Engineer: The target is an MPN domain-containing protein from a Candidatus Bathyarchaeota archaeon.

Target sequence: MMPVVIPNNVLEKIRIQLNVPYEQIGLLIGGVSNGQLIISDAISGTYGASRSISVFSPEVLAEIADDIINGRITGRIVGWYHSHLGTGIFMSPIDIETHMRLQQFSNEIVAMIVDTSINQFGIFTYDPRLGCLTQIPEEYIIIV

Starting minibinder: MFEFSEEFNEYVFLLFLYFKELFERGGDYSLDDIRRFLSHFKKRHGIDEDDYEEMFEFVKDEVEDFIEDLRRLRR

The two are predicted to dock like this:
Amino acid sequence: MMPVVIPNNVLEKIRIQLNVPYEQIGLLIGGVSNGQLIISDAISGTYGASRSISVFSPEVLAEIADDIINGRITGRIVGWYHSHLGTGIFMSPIDIETHMRLQQFSNEIVAMIVDTSINQFGIFTYDPRLGCLTQIPEEYIIIV
Amino acid sequence: MFEFSEEFNEYVFLLFLYFKELFERGGDYSLDDIRRFLSHFKKRHGIDEDDYEEMFEFVKDEVEDFIEDLRRLRR
């Protein structure tokens, strides 16, 4: 199991971004170093989001991709995160299907679920030996 | 026939997240959204029109399959 390293300031950035009364999505940025997955930044999936809409427009997504490619955002996409509003730390069937599709386009990615009502999070990854998504044990999540 | 690059894969990654969000909020995907998104990639990498059309058809097929799978899971 590859440990996941999250700087405390990145985790706090995510908690601030998700401090809204609706579910949101975002990107995890980082890379692999010394056998560890480093989450070095997070990019919000919303601007001007309302209760009904969390919006990346096609133009904004293209700008984010360009910024990653050109190095204006340091790192690579290493995962995605989204919030739950009291339903707990799990991946729905839609979340699982989404992650499996994303695996086709980016290796070694994780999904982070943050439940803002209970102030907890979990990280999930694909385990090829089990053939499914599995939650990374807490002892493998290193907050620095 | 073009080959997929890591850069193209990052574009497609973002597009899937966009359509997942759109789907969950009751919206429908749009071929125009795919074209708007991929036009940035085409311009940046100097992709000729024939390769662009192959790329667009691939992404369109992948997105349609993805959305249909999400519909089955919701049903």

Analyst: All structures and binding outcomes here are computed, and none has been tested experimentally.

Engineer: The binder's Glu10, in helix 1, touches the target's Ile77. How does Glu10Ile change binding?

Analyst: It boosts predicted binding and becomes the baseline. Ile10 reaches the target's Ala65 and Ile68 as well as Ile77. This nonpolar patch probably suits a branched hydrocarbon better than a charge.

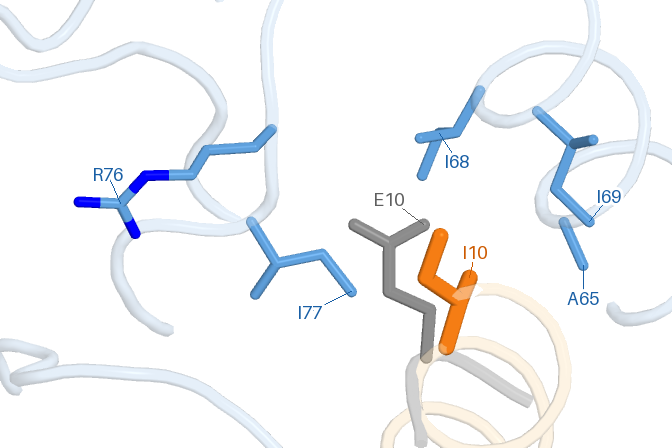
Glu10Ile near the target's Ala65, Ile68 and Ile77, with the old side chain gray, the new one orange and target residues blue. Here and below, any dashes link polar atoms that lie close in one sampled model; a bond that most other predictions lack is treated as absent in the text.

Engineer: Rate Glu21Gln + Phe37Val + Asp65Ser: helps, hurts or neutral? On the target, Glu21 touches Ile25, helix 2's Phe37 covers Pro58, Leu61 and Ala62, and helix 3's Asp65 makes a backbone hydrogen bond to Arg101.

Analyst: It helps in the model, so all three carry forward. Gln21 adds the target's Val55, Val37 gives up Ala62, and Ser65 gains further hydrogen bonding to Arg101. Shedding charge at the interface may help, but no change is isolated.

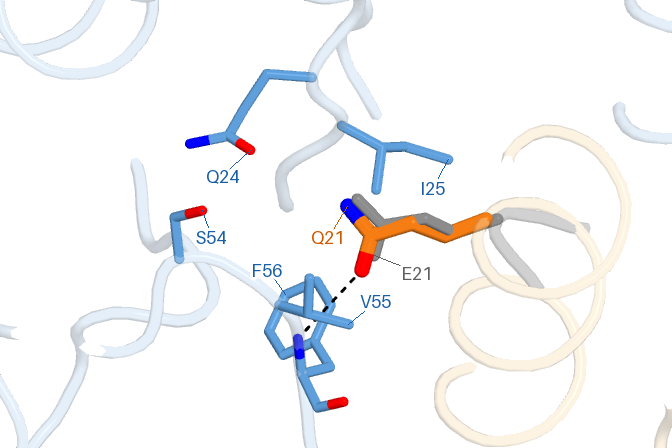
Glu21Gln beside the target's Ile25 and Val55.

Engineer: Would Ile10Val + Arg25Pro + Val37Ile strengthen the grip? Ile10 fills its nonpolar patch, Arg25 meets the target's Tyr22, Val55 and Glu23 backbone, and Val37 touches Pro58 and Leu61.

Analyst: No, the predicted grip weakens. Val10 keeps only the target's Ala65, Pro25 makes no lasting contact, and Ile37 matches valine's contacts. Lost reach at 10 and 25 is a plausible cause, and proline may also strain the helix.

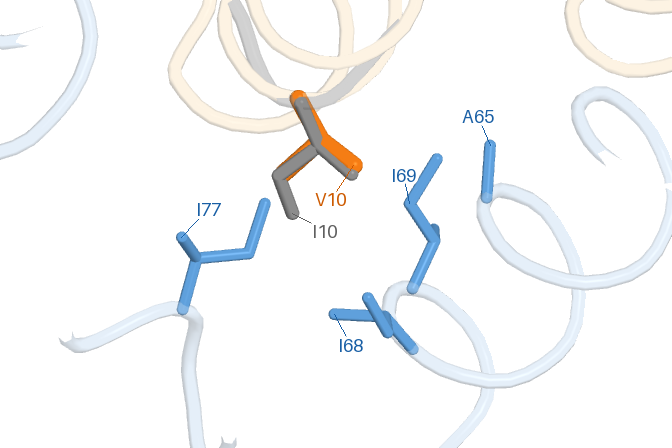
Ile10Val with the target's Ala65, Ile68 and Ile77.

Engineer: Tyr18 rests against the target's Phe56, Pro58 and Leu61. What does Tyr18His do?

Analyst: It leaves predicted binding as is, so the baseline stays. His18 loses Pro58 and Leu61 but still touches Phe56 and hydrogen-bonds to its backbone, perhaps an even trade.

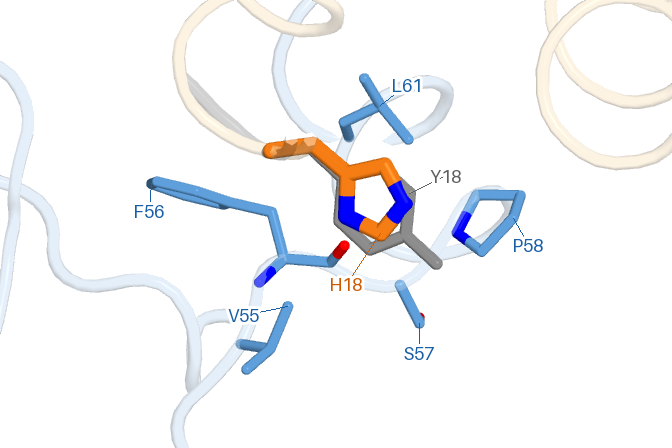
Tyr18His near the target's Phe56, Pro58 and Leu61.

Engineer: Helix 2's Arg44 forms a salt bridge with the target's Asp66, close to its like-charged Arg72. How does Arg44Lys rate?

Analyst: Neutral in the model, and not adopted. Lysine keeps the bridge, so either positive side chain seems to serve.

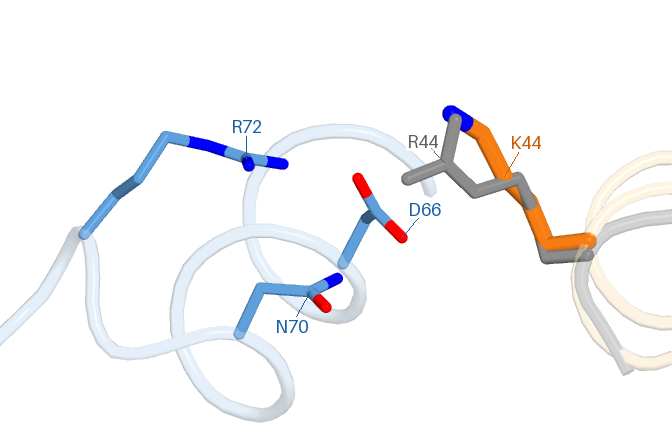
Arg44Lys with the target's Asp66 and Arg72.

Engineer: Would Val12Tyr + Gln21Tyr + His40Asn tighten the hold? On the target, Val12 touches Phe105, Gln21 touches Ile25 and Val55, and His40 touches Ala62 and Asp66.

Analyst: No, the modelled hold loosens. The tyrosines reach no new partners, Asn40 loses Asp66, and the binder's Phe13 leaves the target's Phe105. The added bulk may shift helix 1.

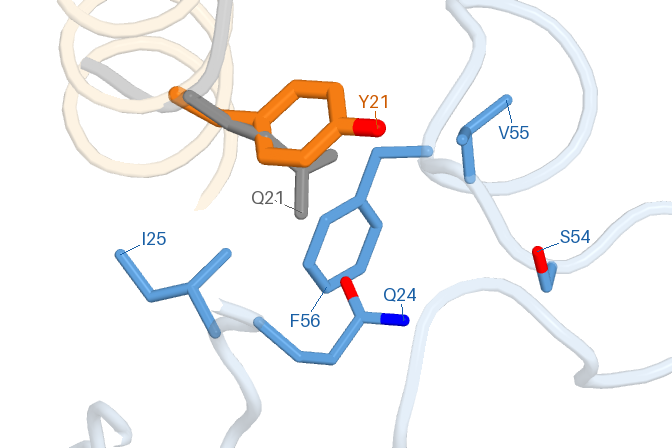
Gln21Tyr beside the target's Ile25 and Val55.

Engineer: Leu14 sits among the target's Leu27, Leu61, Ile64 and Ala65, Leu17 meets Ile25, Trp80 and Leu102, and Arg44 pairs with Asp66. What is the effect of Leu14Met + Leu17Phe + Arg44Tyr?

Analyst: Predicted binding is about the same, so none is kept. Met14 preserves leucine's contacts. Phe17 trades the target's Leu102 for Gly26, Leu27, Phe56 and Leu61, while Tyr44 loses the salt bridge. The core seems to accept other large hydrophobic residues, though gains and losses could cancel.

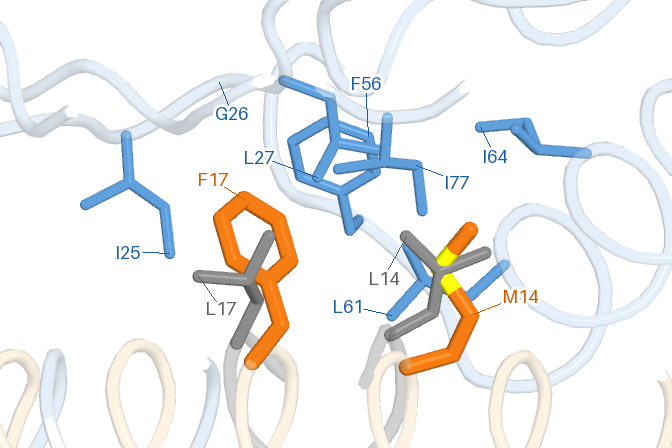
Leu17Phe and Leu14Met among the target's Ile25, Leu27, Phe56 and Leu61.

Engineer: Rate Glu7Leu + Val12Phe + Tyr18Ile + Arg75Lys. Glu7 touches the target's Ile69, Val12 its Phe105, and Tyr18 its Phe56, Pro58 and Leu61, while Arg75 has no stable partner.

Analyst: It hurts badly in the prediction. Leu7 adds the target's Ala65, Phe12 stays on Phe105, Ile18 loses Pro58, and Lys75 remains free. As with Tyr12, the binder's Phe13 leaves Phe105, so a ring at 12 may crowd it. The contacts don't explain so large a drop.

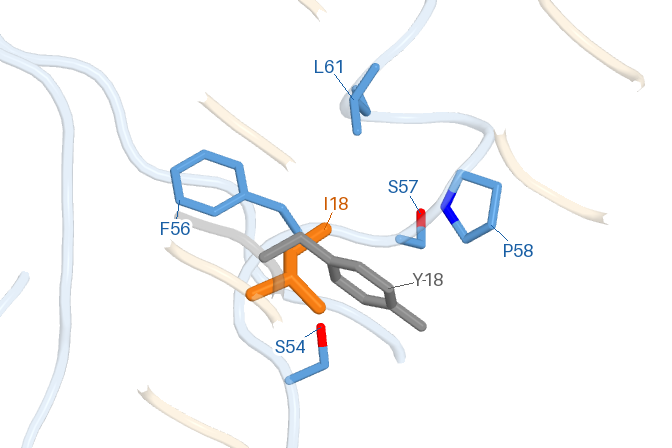
Tyr18Ile near the target's Phe56, Pro58 and Leu61.

Engineer: Would Leu15Glu + Lys20Ile + Glu24Leu + Ser65Asp strengthen binding? On the target, Leu15 touches Leu61, and Lys20 meets Trp80 and Thr98 and bridges to Asp95. Glu24 lies near the like-charged Glu23 and Asp95, and Ser65 hydrogen-bonds to Arg101.

Analyst: No, predicted binding weakens. Glu15 loses contact, Ile20 touches the target's Ile25 and Thr98 without the bridge, Leu24 finds His82, and Asp65 only grazes Arg101. Lost polar pairing may outweigh the relief from repulsion.

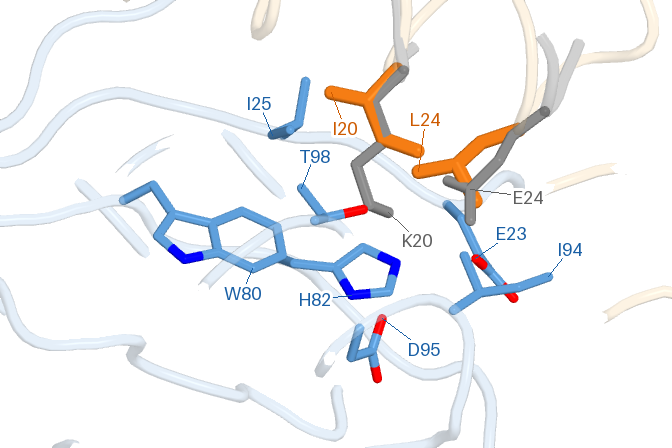
Lys20Ile and Glu24Leu near the target's Ile25, His82, Asp95 and Thr98.

Engineer: How does Phe16Met + Lys20Arg + Arg44Lys + Asp69Thr change things? Phe16 touches the target's Arg101 and Phe105, Lys20 bridges to Asp95 and Arg44 to Asp66, and Asp69 bridges to Arg101 beside the like-charged Glu97.

Analyst: It boosts predicted binding and becomes the baseline. Arg20 keeps its bridge and adds hydrogen bonds to the target's Thr98 and Ile94 backbone. Thr69 hydrogen-bonds to Arg101 without repelling Glu97, Met16 loses Phe105, and Lys44 keeps its bridge. Arg44Lys was neutral alone, so the gain probably comes from among the others.

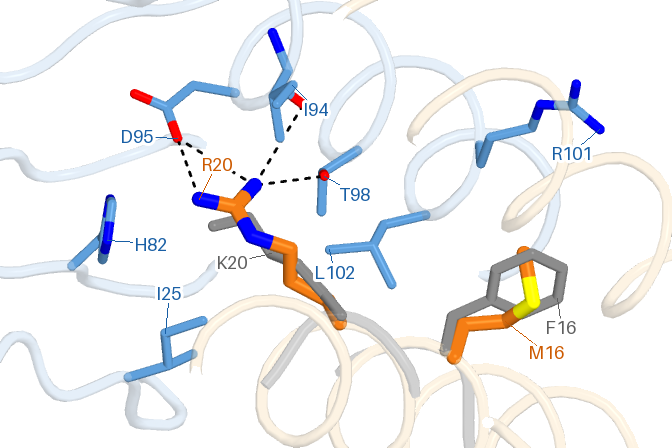
Lys20Arg and Phe16Met with the target's Ile94, Asp95, Thr98 and Arg101.

Engineer: Glu7 touches the target's Ile69. Does Glu7Ala help or hurt?

Analyst: Neither, by prediction, and it isn't kept. Alanine still touches Ile69, suggesting the acid contributes little.

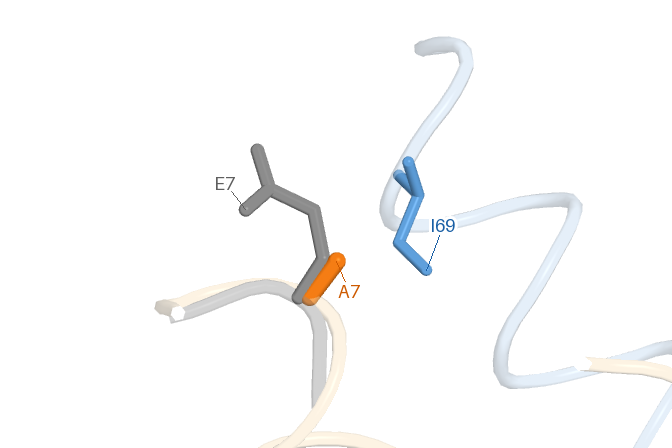
Glu7Ala beside the target's Ile69.

Engineer: Would Glu7Pro + Asn9Tyr + Gln21Glu + Ser65Asp improve the grip? On the target, Glu7 touches Ile69, Asn9 touches Phe105, Gln21 meets Val55 and bonds to Ile25's backbone, and Ser65 bonds to Arg101.

Analyst: No, the modelled grip stays roughly where it was, as does the baseline. Pro7 and Tyr9 keep the same partners. Glu21 loses its hydrogen bond, while Asp65 forms a salt bridge with Arg101, possibly compensating. Neither Gln21 nor Ser65 looks indispensable.

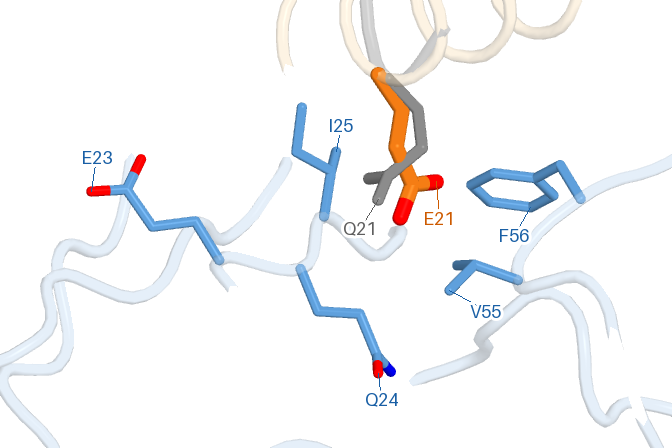
Gln21Glu near the target's Ile25 and Val55.

Engineer: What does Leu14Asn + Leu70Ala + Leu73Glu do? Leu14 occupies its hydrophobic pocket, while helix 3's Leu70 and Leu73 lie against the target's Ile94 and Glu97, with Leu73 also reaching Pro93.

Analyst: It sharply erodes predicted binding. Asn14 retains only the target's Leu61, hydrogen-bonding to its backbone. Ala70 loses Glu97, and Glu73 puts a like charge beside it. A new bond from Glu73 to Ile94's backbone likely cannot repay the lost hydrophobic contact.

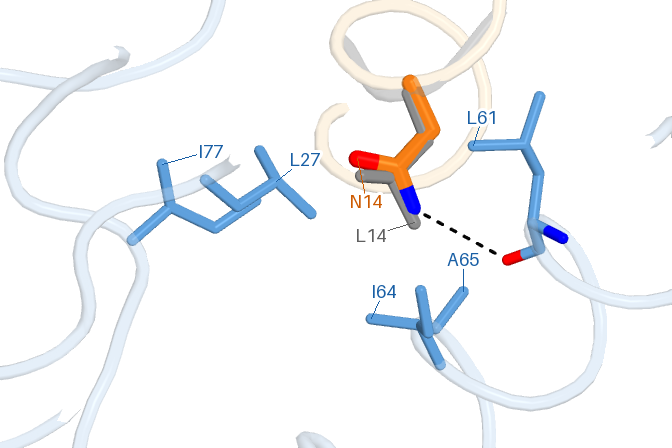
Leu14Asn among the target's Leu27, Leu61, Ile64 and Ala65.

Engineer: Rate Leu15Lys + Asp33Asn + Glu62Phe. Leu15 now just brushes the target's Leu61, Asp33 touches Pro58, and Glu62 touches Phe105.

Analyst: It hurts heavily in the model. Phe62 spreads across the target's Arg101, Gln104 and Phe105, but Asn33 and Lys15 only skim their partners, and the binder's Val37 loses Leu61. Helix 2 may sit less well, though the contacts leave the size of the loss unexplained.

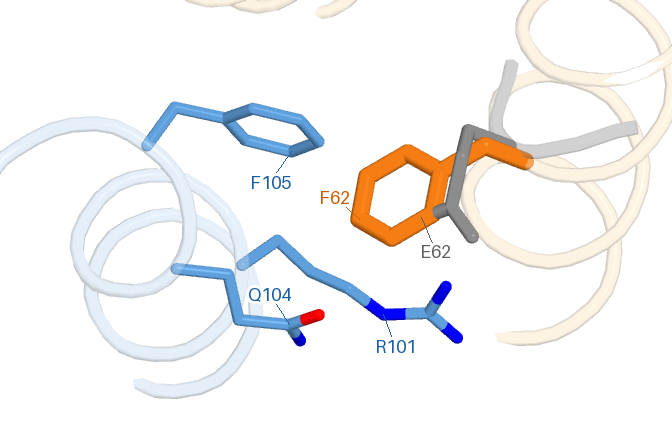
Glu62Phe against the target's Arg101, Gln104 and Phe105.

Engineer: Would Glu7Pro + Tyr18His + Arg35Tyr strengthen binding? Glu7 touches the target's Ile69, Tyr18 its Phe56 and Leu61, and Arg35 nothing consistently.

Analyst: No, predicted binding barely moves, and the baseline stands. Pro7 and His18 keep those partners, His18 again bonds to Phe56's backbone, and Tyr35 stays clear of the target. These substitutions appear tolerated.

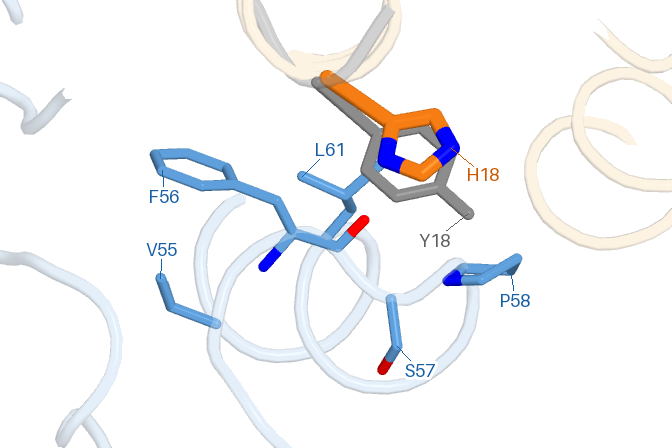
Tyr18His with the target's Phe56 and Leu61.

Engineer: How does Leu22Tyr + Glu24Leu + Ser65Gly + Arg74His affect binding? Leu22 has no regular partner, Glu24 lies near the target's Glu23, Ser65 bonds to Arg101, and Arg74 grazes Ile94.

Analyst: It erodes predicted binding. Leu24 and His74 touch the target's Ile94, Tyr22 finds no partner, and Gly65 bonds to Arg101 through the backbone. The binder's Tyr11, Phe13 and Leu14 all lose contacts, suggesting helix 1 shifts. Glycine may also destabilize helix 3.

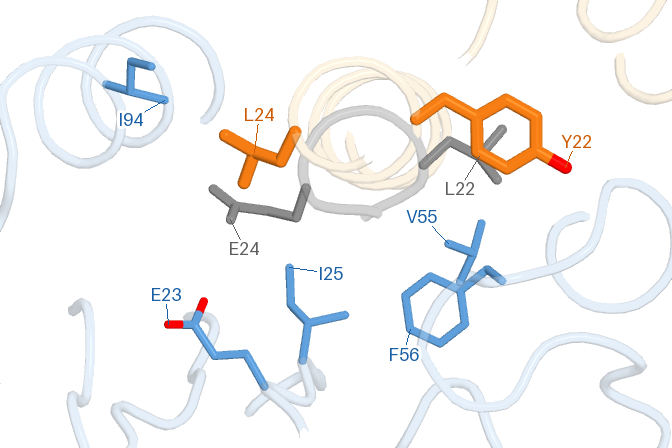
Glu24Leu and Leu22Tyr near the target's Glu23, Val55 and Ile94.

Engineer: Rate Asn9Met + Glu24Arg + Asp33Ser. On the target, Asn9 touches Phe105, Glu24 sits near Glu23, and Asp33 touches Pro58.

Analyst: It hurts in the prediction. Met9 keeps Phe105 and Arg24 forms a salt bridge with Glu23, but Ser33 loses Pro58, and the binder's Arg20 loses its bond to Ile94's backbone. Those losses may outweigh the new bridge.

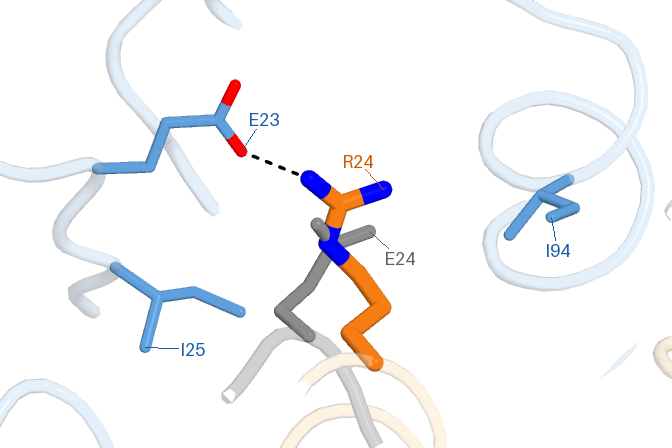
Glu24Arg with the target's Glu23, Ile25 and Ile94.

Engineer: Which design comes out best?

Analyst: The one carrying Glu10Ile + Phe16Met + Lys20Arg + Glu21Gln + Phe37Val + Arg44Lys + Asp65Ser + Asp69Thr. It is predicted to bind far better than the start, with a confidently modelled interface.

Final sequence: MFEFSEEFNIYVFLLMLYFRQLFERGGDYSLDDIRRVLSHFKKKHGIDEDDYEEMFEFVKDEVESFIETLRRLRR

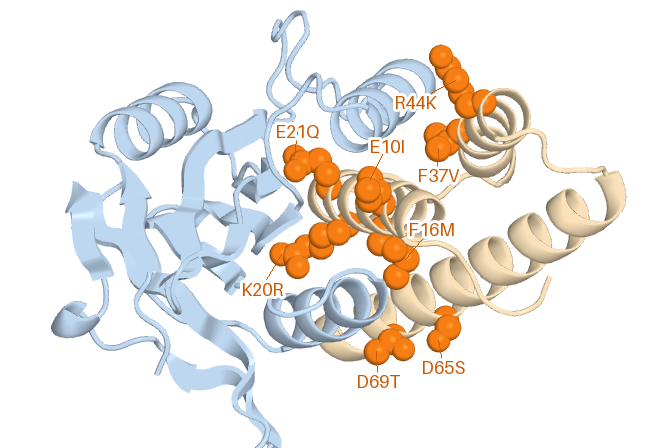
The final complex, with the target pale blue, the binder pale orange and side chains that differ from the start as orange spheres.

Engineer: What does this target want from a binder?

Analyst: The predictions favor a hydrophobic face on helix 1, with isoleucine at 10, phenylalanine at 13 and large nonpolar residues at 14 and 17. These cover the target's Leu27, Leu61, Ala65, Ile77 and Leu102. On helix 3, the binder's Phe66, Leu70 and Leu73 cover the stretch from the target's Pro93 to Arg101.

Around that core, they favor arginine at 20 for the target's Asp95 and Thr98, lysine or arginine at 44 for Asp66, and small polar residues at 65 and 69 for Arg101. Position 18 accepts tyrosine or histidine, and 7 tolerates alanine or proline.

They argue against shrinking the core or making it polar, and against rings at 12, charges at 15, and replacing the binder's Glu24 or Asp33. Those warnings come from combined changes, so individual blame remains uncertain.